Substitutions in a nanobody against an Actinomyces DUF4406 protein

The target is a DUF4406 domain-containing protein from Actinomyces.

Target sequence: MRLYIAGPITGTDDFQAAFSNAAKDLREAGYDVRNPAAISPDAAMEKRRPRDTSWQMWMRVTTAMLATCDGVALLPGWRASRGAMVEADWAEAIGLPVMEIDDWLEERRYA

Starting nanobody, numbered sequentially rather than by an antibody scheme: EVQLVESGGGVVQPGGSLRLSCVASRISYVFHSMAWYRQTPGNQRDWLATITNGTPDRYADSVKGRFTVSRDNAKNTVYLQMNSLRPEDTALYYCRDLRRKYWGQGTLVTVSS

Backbone model:
């Protein structure tokens, strides 16, 4: 099962560490993980359309990554993140499971 | 604000069956990722099963093959079908909305001779 990590980036100190730590925990529990915070800015810029804002560029790139996943793992504070809210709604619309990191880890304790 | 209400608990003999229901208090509420848990006195709630619209259900090893989750979107209801019940299945059973973090009040299942 491949999980996409969703959570706050804008206005969050050390957001890359929060995403990396979550990815590590999920991988140790046996999940395959896609971490959007690990996407290279140069790789994202290669796909930027001429009129995209930075927000639009990142949402295009991260949504493409999300589309390859089987579920969404939500970081603490995700409710304050516009991107995480959009990603959670998108995933629900196509029938993917959406739940917090700790809930994903808990399932592995019992299965 | 939404409330989840579990029902269908009761007393049943070993080897028996029960079907639990979880209903949201608002007609416009749409379930997505929903889970069932159970709790015995003095212990934490144990995860049992997760159901998501459009993805295969997941089960704890302790109930796999005996319990089945299902949903009826028209009735805004999630079910837990419990078969081959054992005394160790005696617990309070809870449903939860995993994205919105709502809990129900619980419904008691007692498996006894």
């Amino acid at each position: 099962m491949r999980l996409y990590i969703a959570g706050p980036i804008t206005g969050t100190d050390d957001f890359q560490a929060a995403f990396s730590n979550a990815a590590k925990d999920l991988r140790e529990a046996g999940y395959d993980v896609r971490n959007p915070a690990a996407i290279s800015p140069d790789a994202a810029m290669e796909k930027r359309r001429p009129r995209d804002t930075s927000w639009q560029m990142w949402m295009r790139v991260t949504t493409a990554m999300l589309a390859t996943c089987d579920g969404v793992a939500l970081l603490p504070g995700w409710r304050a993140s516009r991107g995480a809210m959009v990603e959670a709604d998108w995933a629900e619309a196509i029938g993917l499971p959406v739940m917090e990191i700790d809930d994903w880890l808990e399932e592995r304790r019992y299965a | 604000e939404v409330q989840l209400v579990e029902s269908g608990g009761g007393v049943v003999q070993p080897g028996g069956s029960l079907r639990l229901s979880c209903v949201a208090s608002r007609i416009s509420y749409v379930f997505h990722s929903m889970a069932w848990y159970r709790q015995t006195p003095g212990n934490q709630r144990d995860w049992l099963a997760t159901i998501t619209n459009g993805t295969p259900d997941r089960y704890a090893d302790s109930v796999k093959g005996r319990f089945t989750v299902s949903r009826d979107n028209a009735k805004n209801t999630v079910y837990l079908q419990m078969n081959s019940l054992r005394p160790e299945d005696t617990a309070l059973y809870y449903c939860r909305d995993l994205r919105r973090k709502y809990w129900g009040q619980g419904t008691l299942v007692t498996v006894s001779s």

Every structure and every effect on binding described here comes from computation, not experiment.

With T52D/R99L, engagement with the target likely fades relative to the starting nanobody, which remains the reference. In the binder's CDR2 loop, Asp52 rests on target Pro97 as threonine does. In CDR3, Leu99 keeps contact with target Trp78 but cannot form arginine's salt bridges to Asp89 and Glu92. These lost charge pairs may matter, although the two substitutions cannot be judged separately.

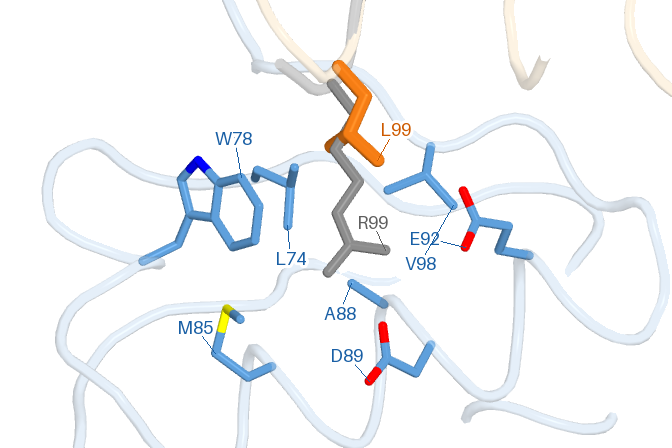
R99L near target Trp78, Asp89 and Glu92, with the old side chain gray, the new one orange and target residues blue. In every panel, a dashed line is a polar contact in that particular model; a bond that most other predictions lack is treated as absent in the text.

For T52I, binding probably deteriorates sharply. Isoleucine reaches target Met99 as well as Pro97, but binder His32 and Thr55 lose their contacts with target Gly95, and binder Arg58 leaves target Trp104. The added hydrophobic contact seems to come at the expense of the surrounding fit.

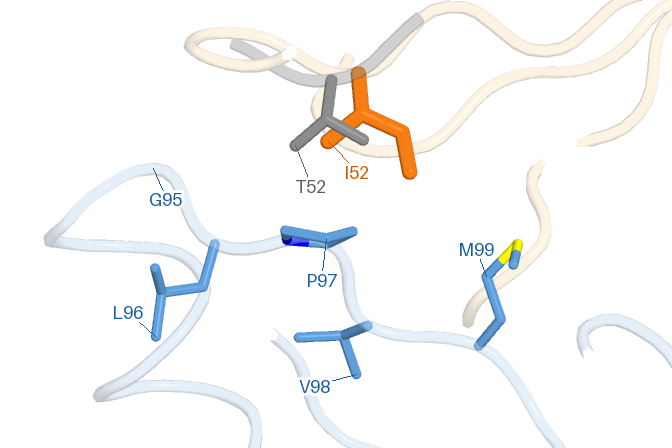
T52I beside target Gly95, Pro97 and Met99.

The predicted consequence of S33V/K101N is much weaker binding. In the reference, Ser33 of CDR1 hydrogen-bonds to the backbone of target Val98, and Lys101 of CDR3 pairs with target Glu100. The substitutions remove both the hydroxyl and the charge, but this design cannot be placed reliably on the target, so its contacts are unknown.

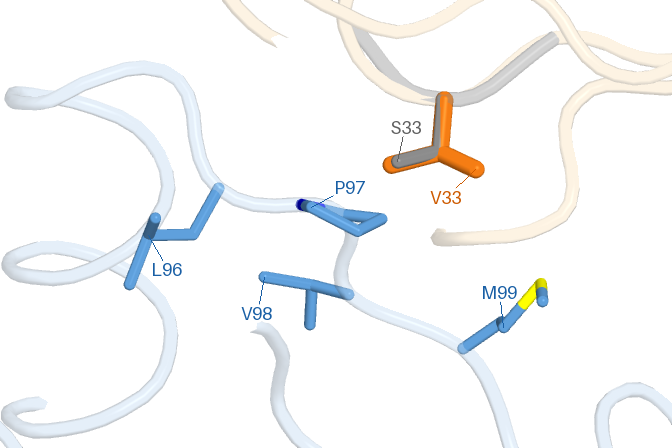
S33V laid onto the reference pose, near target Pro97, Val98 and Met99.

The modelled outcome of L98K/R99L is an improvement. In CDR3, Lys98 preserves leucine's contact with target Met99, reaches Asp103, and adds salt bridges to Glu106 and Glu107 on an acidic helix. Binder Leu99 gives up arginine's salt bridges and lies against target Trp78 and Val98. Framework Tyr37 gains a hydrogen bond to target Glu106, while binder Ser33 loses its bond to Val98. Charge complementarity plausibly contributes, and the design carrying both substitutions becomes the reference.

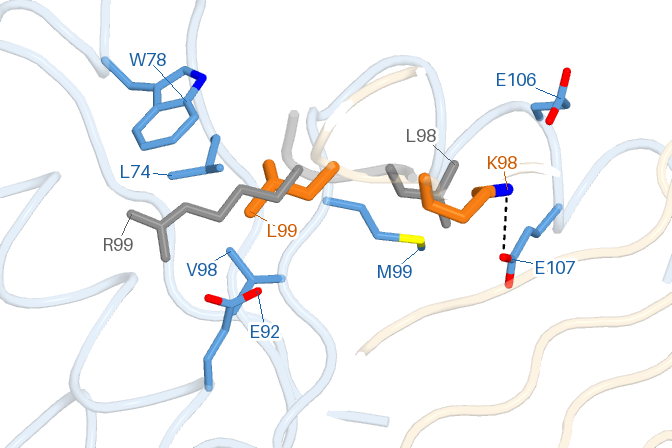
L98K/R99L among target Trp78, Val98, Met99, Glu106 and Glu107.

For S33R, the prediction is severely impaired binding. Where serine only grazes the target, arginine forms a salt bridge with Glu92 and a hydrogen bond to the Val98 backbone. However, binder Thr52, Arg58 and Leu99 come away from target Pro97, Trp104 and Val98, respectively, suggesting that the long side chain fits only by displacing its neighbours.

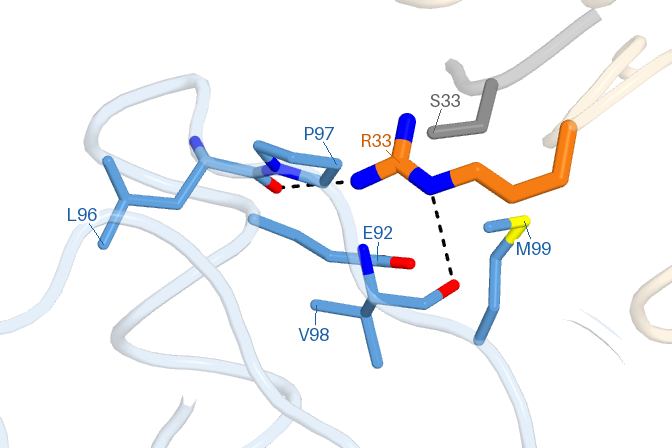
S33R near target Glu92 and Val98.

Engagement likely weakens with G54T/K101R. In CDR2, Thr54 turns a marginal contact with target Gly95 into packing and a hydrogen bond to its backbone. Binder Arg101 keeps the salt bridge to target Glu100 and adds one to Asp103. Binder Arg58 loses target Trp104, but the contacts, mostly gains, do not readily explain the result.

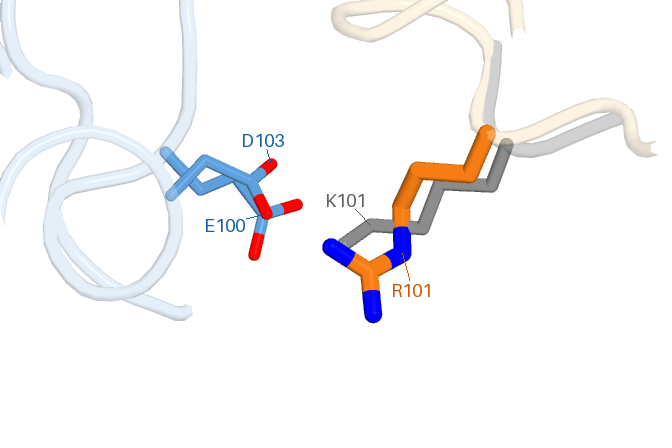
K101R beside target Glu100 and Asp103.

With T52F, binding probably persists about unchanged, and the reference stays. The ring adds target Met99 to the existing Pro97 contact. Elsewhere, new hydrogen bonds may offset lost packing, such as that of binder Leu99 on target Trp78. Since phenylalanine is tolerated, size alone cannot explain the result with isoleucine.

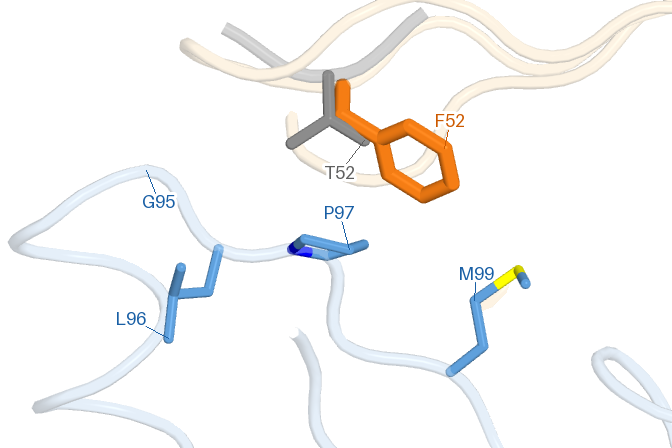
T52F beside target Pro97 and Met99.

Binding is also expected to hold with T52D/P56Y, which is not carried forward. Binder Asp52 still meets target Pro97. Tyr56, replacing a CDR2 proline with no stable contact, lies against target Met1 and Pro97 and hydrogen-bonds to Asp70. Binder Thr55, Leu99 and Lys101 each lose some packing, so gains and losses may cancel.

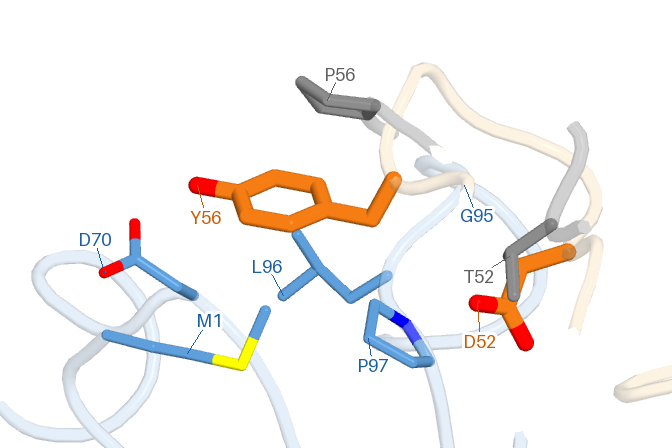
T52D/P56Y near target Met1, Asp70 and Pro97.

The computed outcome of K98H is a loss of binding strength. Histidine retains the contacts with target Met99 and Asp103 but not the salt bridges to Glu106 and Glu107. Because it is shorter than lysine and mostly neutral, this single substitution suggests that the position needs a positive charge able to reach the acidic helix.

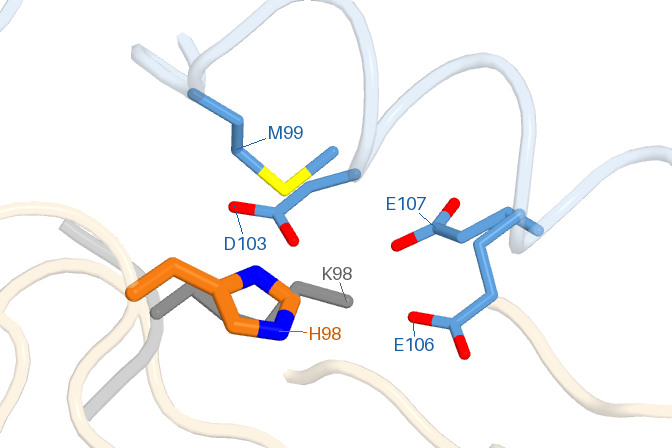
K98H near target Met99, Asp103, Glu106 and Glu107.

Modelling of T52S/T55G indicates improved binding. Binder Ser52 stays on target Pro97. Gly55 gives up threonine's packing there, and both it and binder Gly54 now form backbone-to-backbone hydrogen bonds with target Gly95. A trimmer, more flexible CDR2 may settle more easily against this target loop. Both substitutions enter the reference.

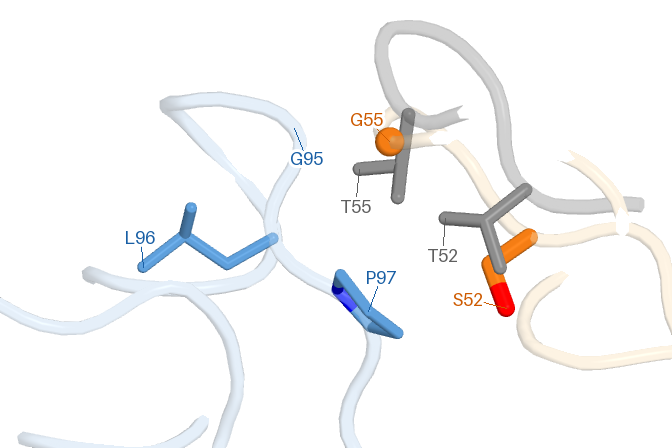
T52S/T55G beside target Gly95, Leu96 and Pro97.

The Y59H/L99Y design likely engages the target less well. Binder position 59, in CDR2, only brushes target Ala111 with either residue. Binder Tyr99 keeps the backbone hydrogen bond to target Arg79 but rests on Trp78 instead of Val98 and Met99. Leaving that strand may be costly, though a contribution from Y59H is not excluded.

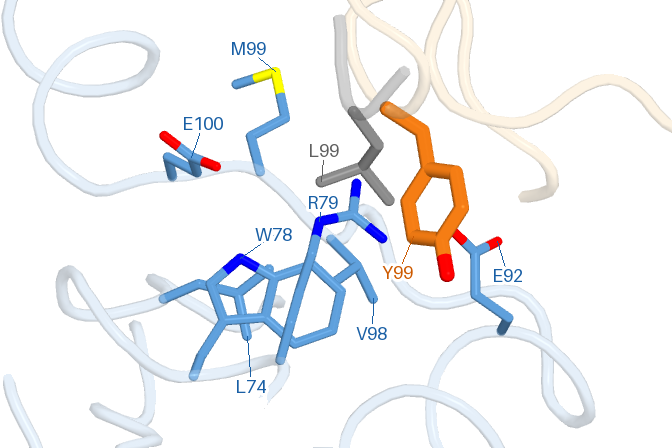
L99Y among target Trp78, Arg79, Val98 and Met99.

For G54N/R100K, binding probably deteriorates greatly. Binder Asn54 retains glycine's backbone bond to target Gly95 and adds packing, but the neighbouring Gly55 loses its own bond. In CDR3, Arg100 has a faint contact with target Arg79, whereas Lys100 has no consistent partner, and binder Leu99 loses its hold on target Arg79 and Met99. Both loops are disturbed, and either could be responsible.

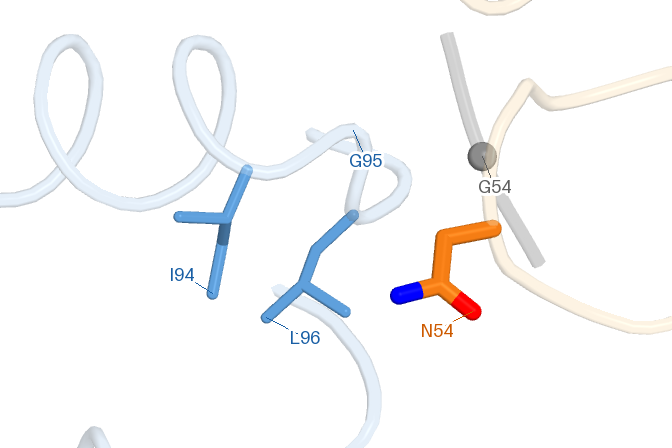
G54N beside target Ile94, Gly95 and Leu96.

The reversion S52T is predicted to worsen binding. Both residues sit on target Pro97, so the contacts offer no explanation. The comparison does show that serine is preferred in its own right here, perhaps because a side chain branched next to the backbone constrains the loop.

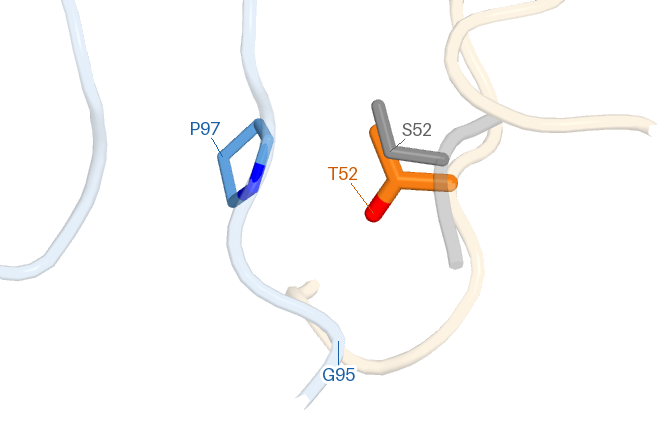
S52T beside target Gly95 and Pro97.

The expected outcome of R58K/Y59F is a large loss of engagement. In CDR2, Lys58 preserves the salt bridge to target Glu107 but not arginine's packing on Trp104, while Phe59 remains at the fringe, near target Ala111. Binder Leu99 also shifts from target Val98 and Met99 to Trp78. Arginine's flat guanidinium group may suit the tryptophan ring better, although R58K is not tested alone.

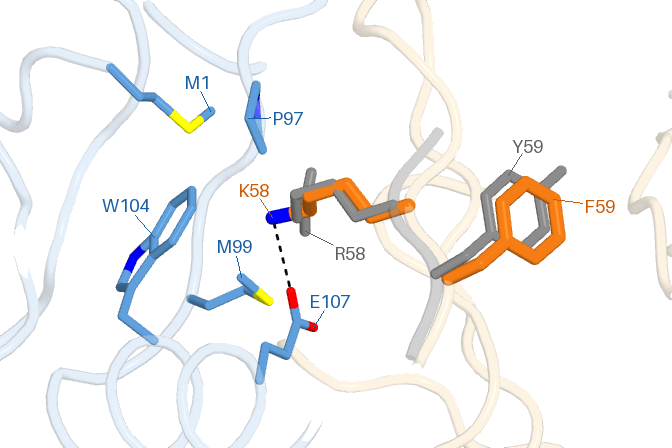
R58K/Y59F near target Met1, Trp104 and Glu107.

For L99D, the calculation gives impaired binding. Aspartate loses leucine's contacts with target Arg79, Val98 and Met99 and places a negative charge near Glu92, from which binder His32 also withdraws. Repulsion and the loss of nonpolar packing are both plausible causes.

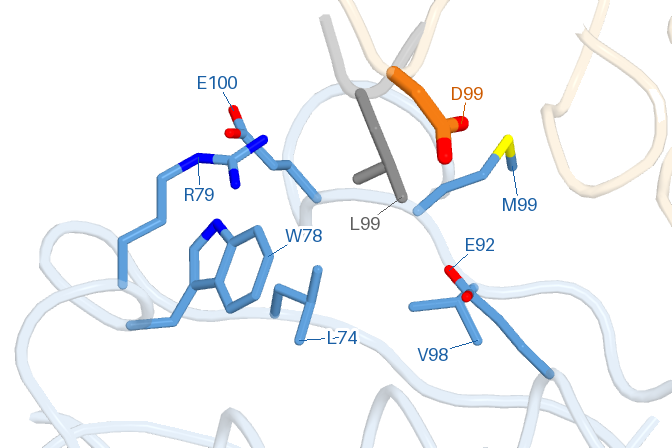
L99D among target Arg79, Glu92, Val98 and Met99.

With N53Y, engagement likely fades markedly. Asn53 of CDR2 hydrogen-bonds to target Glu92, whereas tyrosine leans on Gly95. Binder His32 also loses target Glu92, and binder Leu99 trades target Met99 for Trp78. The ring appears to be a poor replacement for a compact hydrogen-bond donor.

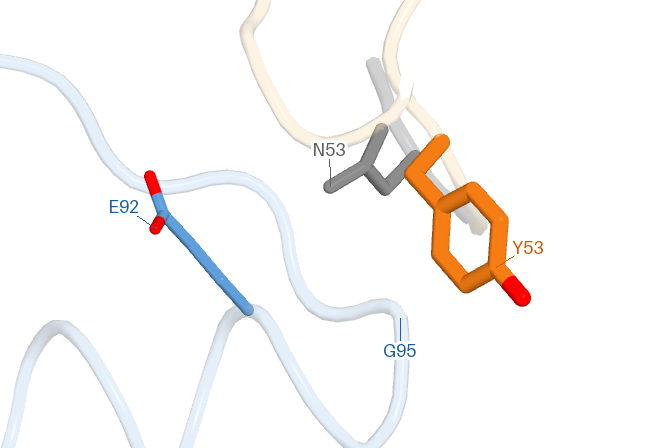
N53Y near target Glu92 and Gly95.

For S33T, binding probably improves. Threonine keeps serine's hydrogen bond to the target Val98 backbone and its contact with Met99, and also reaches Pro97, presumably through the added methyl group. Binder Ser52 gains a hydrogen bond to target Gly95, and binder Lys98 exchanges its salt bridge with target Glu107 for one with Asp103. The substitution joins the reference.

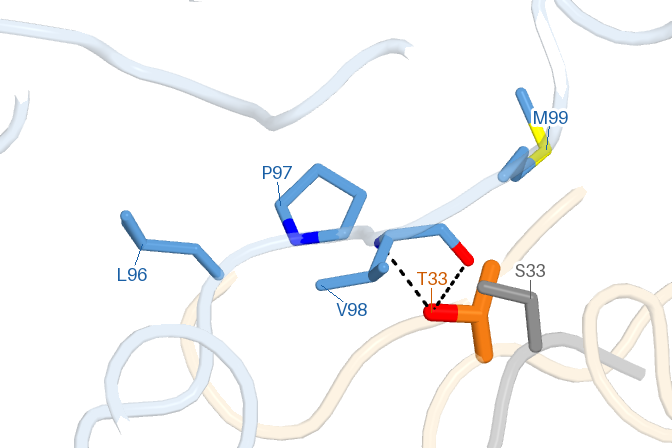
S33T beside target Pro97, Val98 and Met99.

With G54N alone, predicted binding holds about level, and the reference stays. Asparagine keeps the backbone bond to target Gly95, packs against it and adds a hydrogen bond to the Ile94 backbone, while binder Ser52 loses its bond to Gly95. This casts suspicion on R100K in the earlier pair, although the reference has since changed.

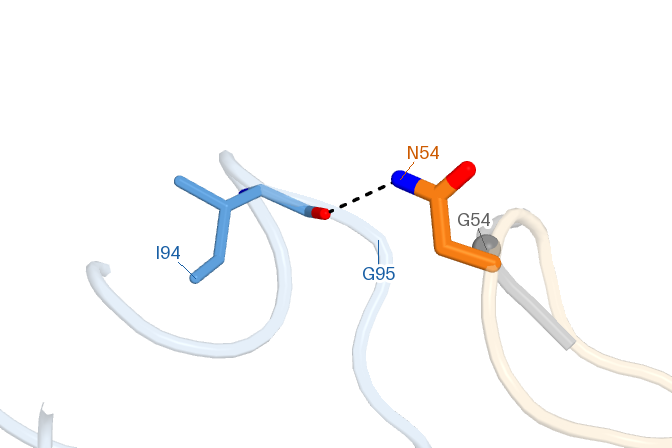
G54N beside target Ile94 and Gly95.

The best design overall carries S33T/T52S/T55G/L98K/R99L. It has a confidently modelled interface and is predicted to bind far better than the starting nanobody.

Final sequence: EVQLVESGGGVVQPGGSLRLSCVASRISYVFHTMAWYRQTPGNQRDWLATISNGGPDRYADSVKGRFTVSRDNAKNTVYLQMNSLRPEDTALYYCRDKLRKYWGQGTLVTVSS

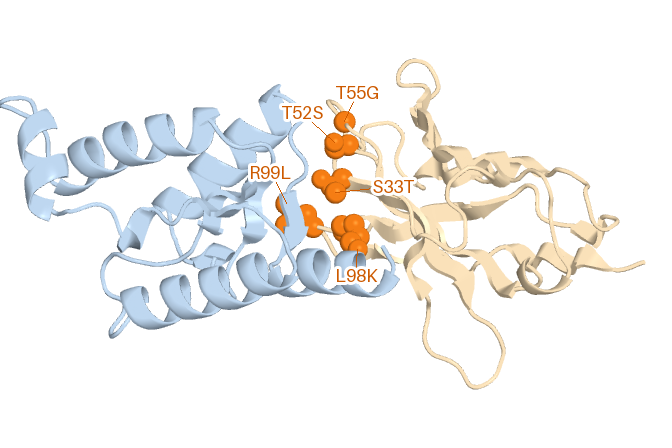
The whole final complex, with the target pale blue, the binder pale orange and the side chains that differ from the start as orange spheres.

The predictions favor a binder that brings positive charge to the target's acidic helix and the adjoining strand. Binder Lys98 pairs with target Asp103 and Glu106, Lys101 with Glu100, and Arg58 with Glu107 while also lying on Trp104. Framework Tyr37, Asp46 and Trp47, never varied here, extend the interface over target Glu106, Glu107 and Tyr110. Binder position 99 does well with leucine against target Trp78 and Val98 when Lys98 is present, and Arg100, which pairs with target Glu92 in the final model, seems worth keeping.

Along target Gly95 to Met99, the predictions favor compact residues that hydrogen-bond to the exposed backbone: binder Thr33, Ser52 and Gly54, with Asn53 and Gly55 alongside. They disfavor arginine at binder position 33, isoleucine or threonine at 52, tyrosine at 53, histidine at 98 and aspartate at 99. Larger side chains in this region often add contacts without improving predicted binding, so each new contact has to be weighed against those it displaces.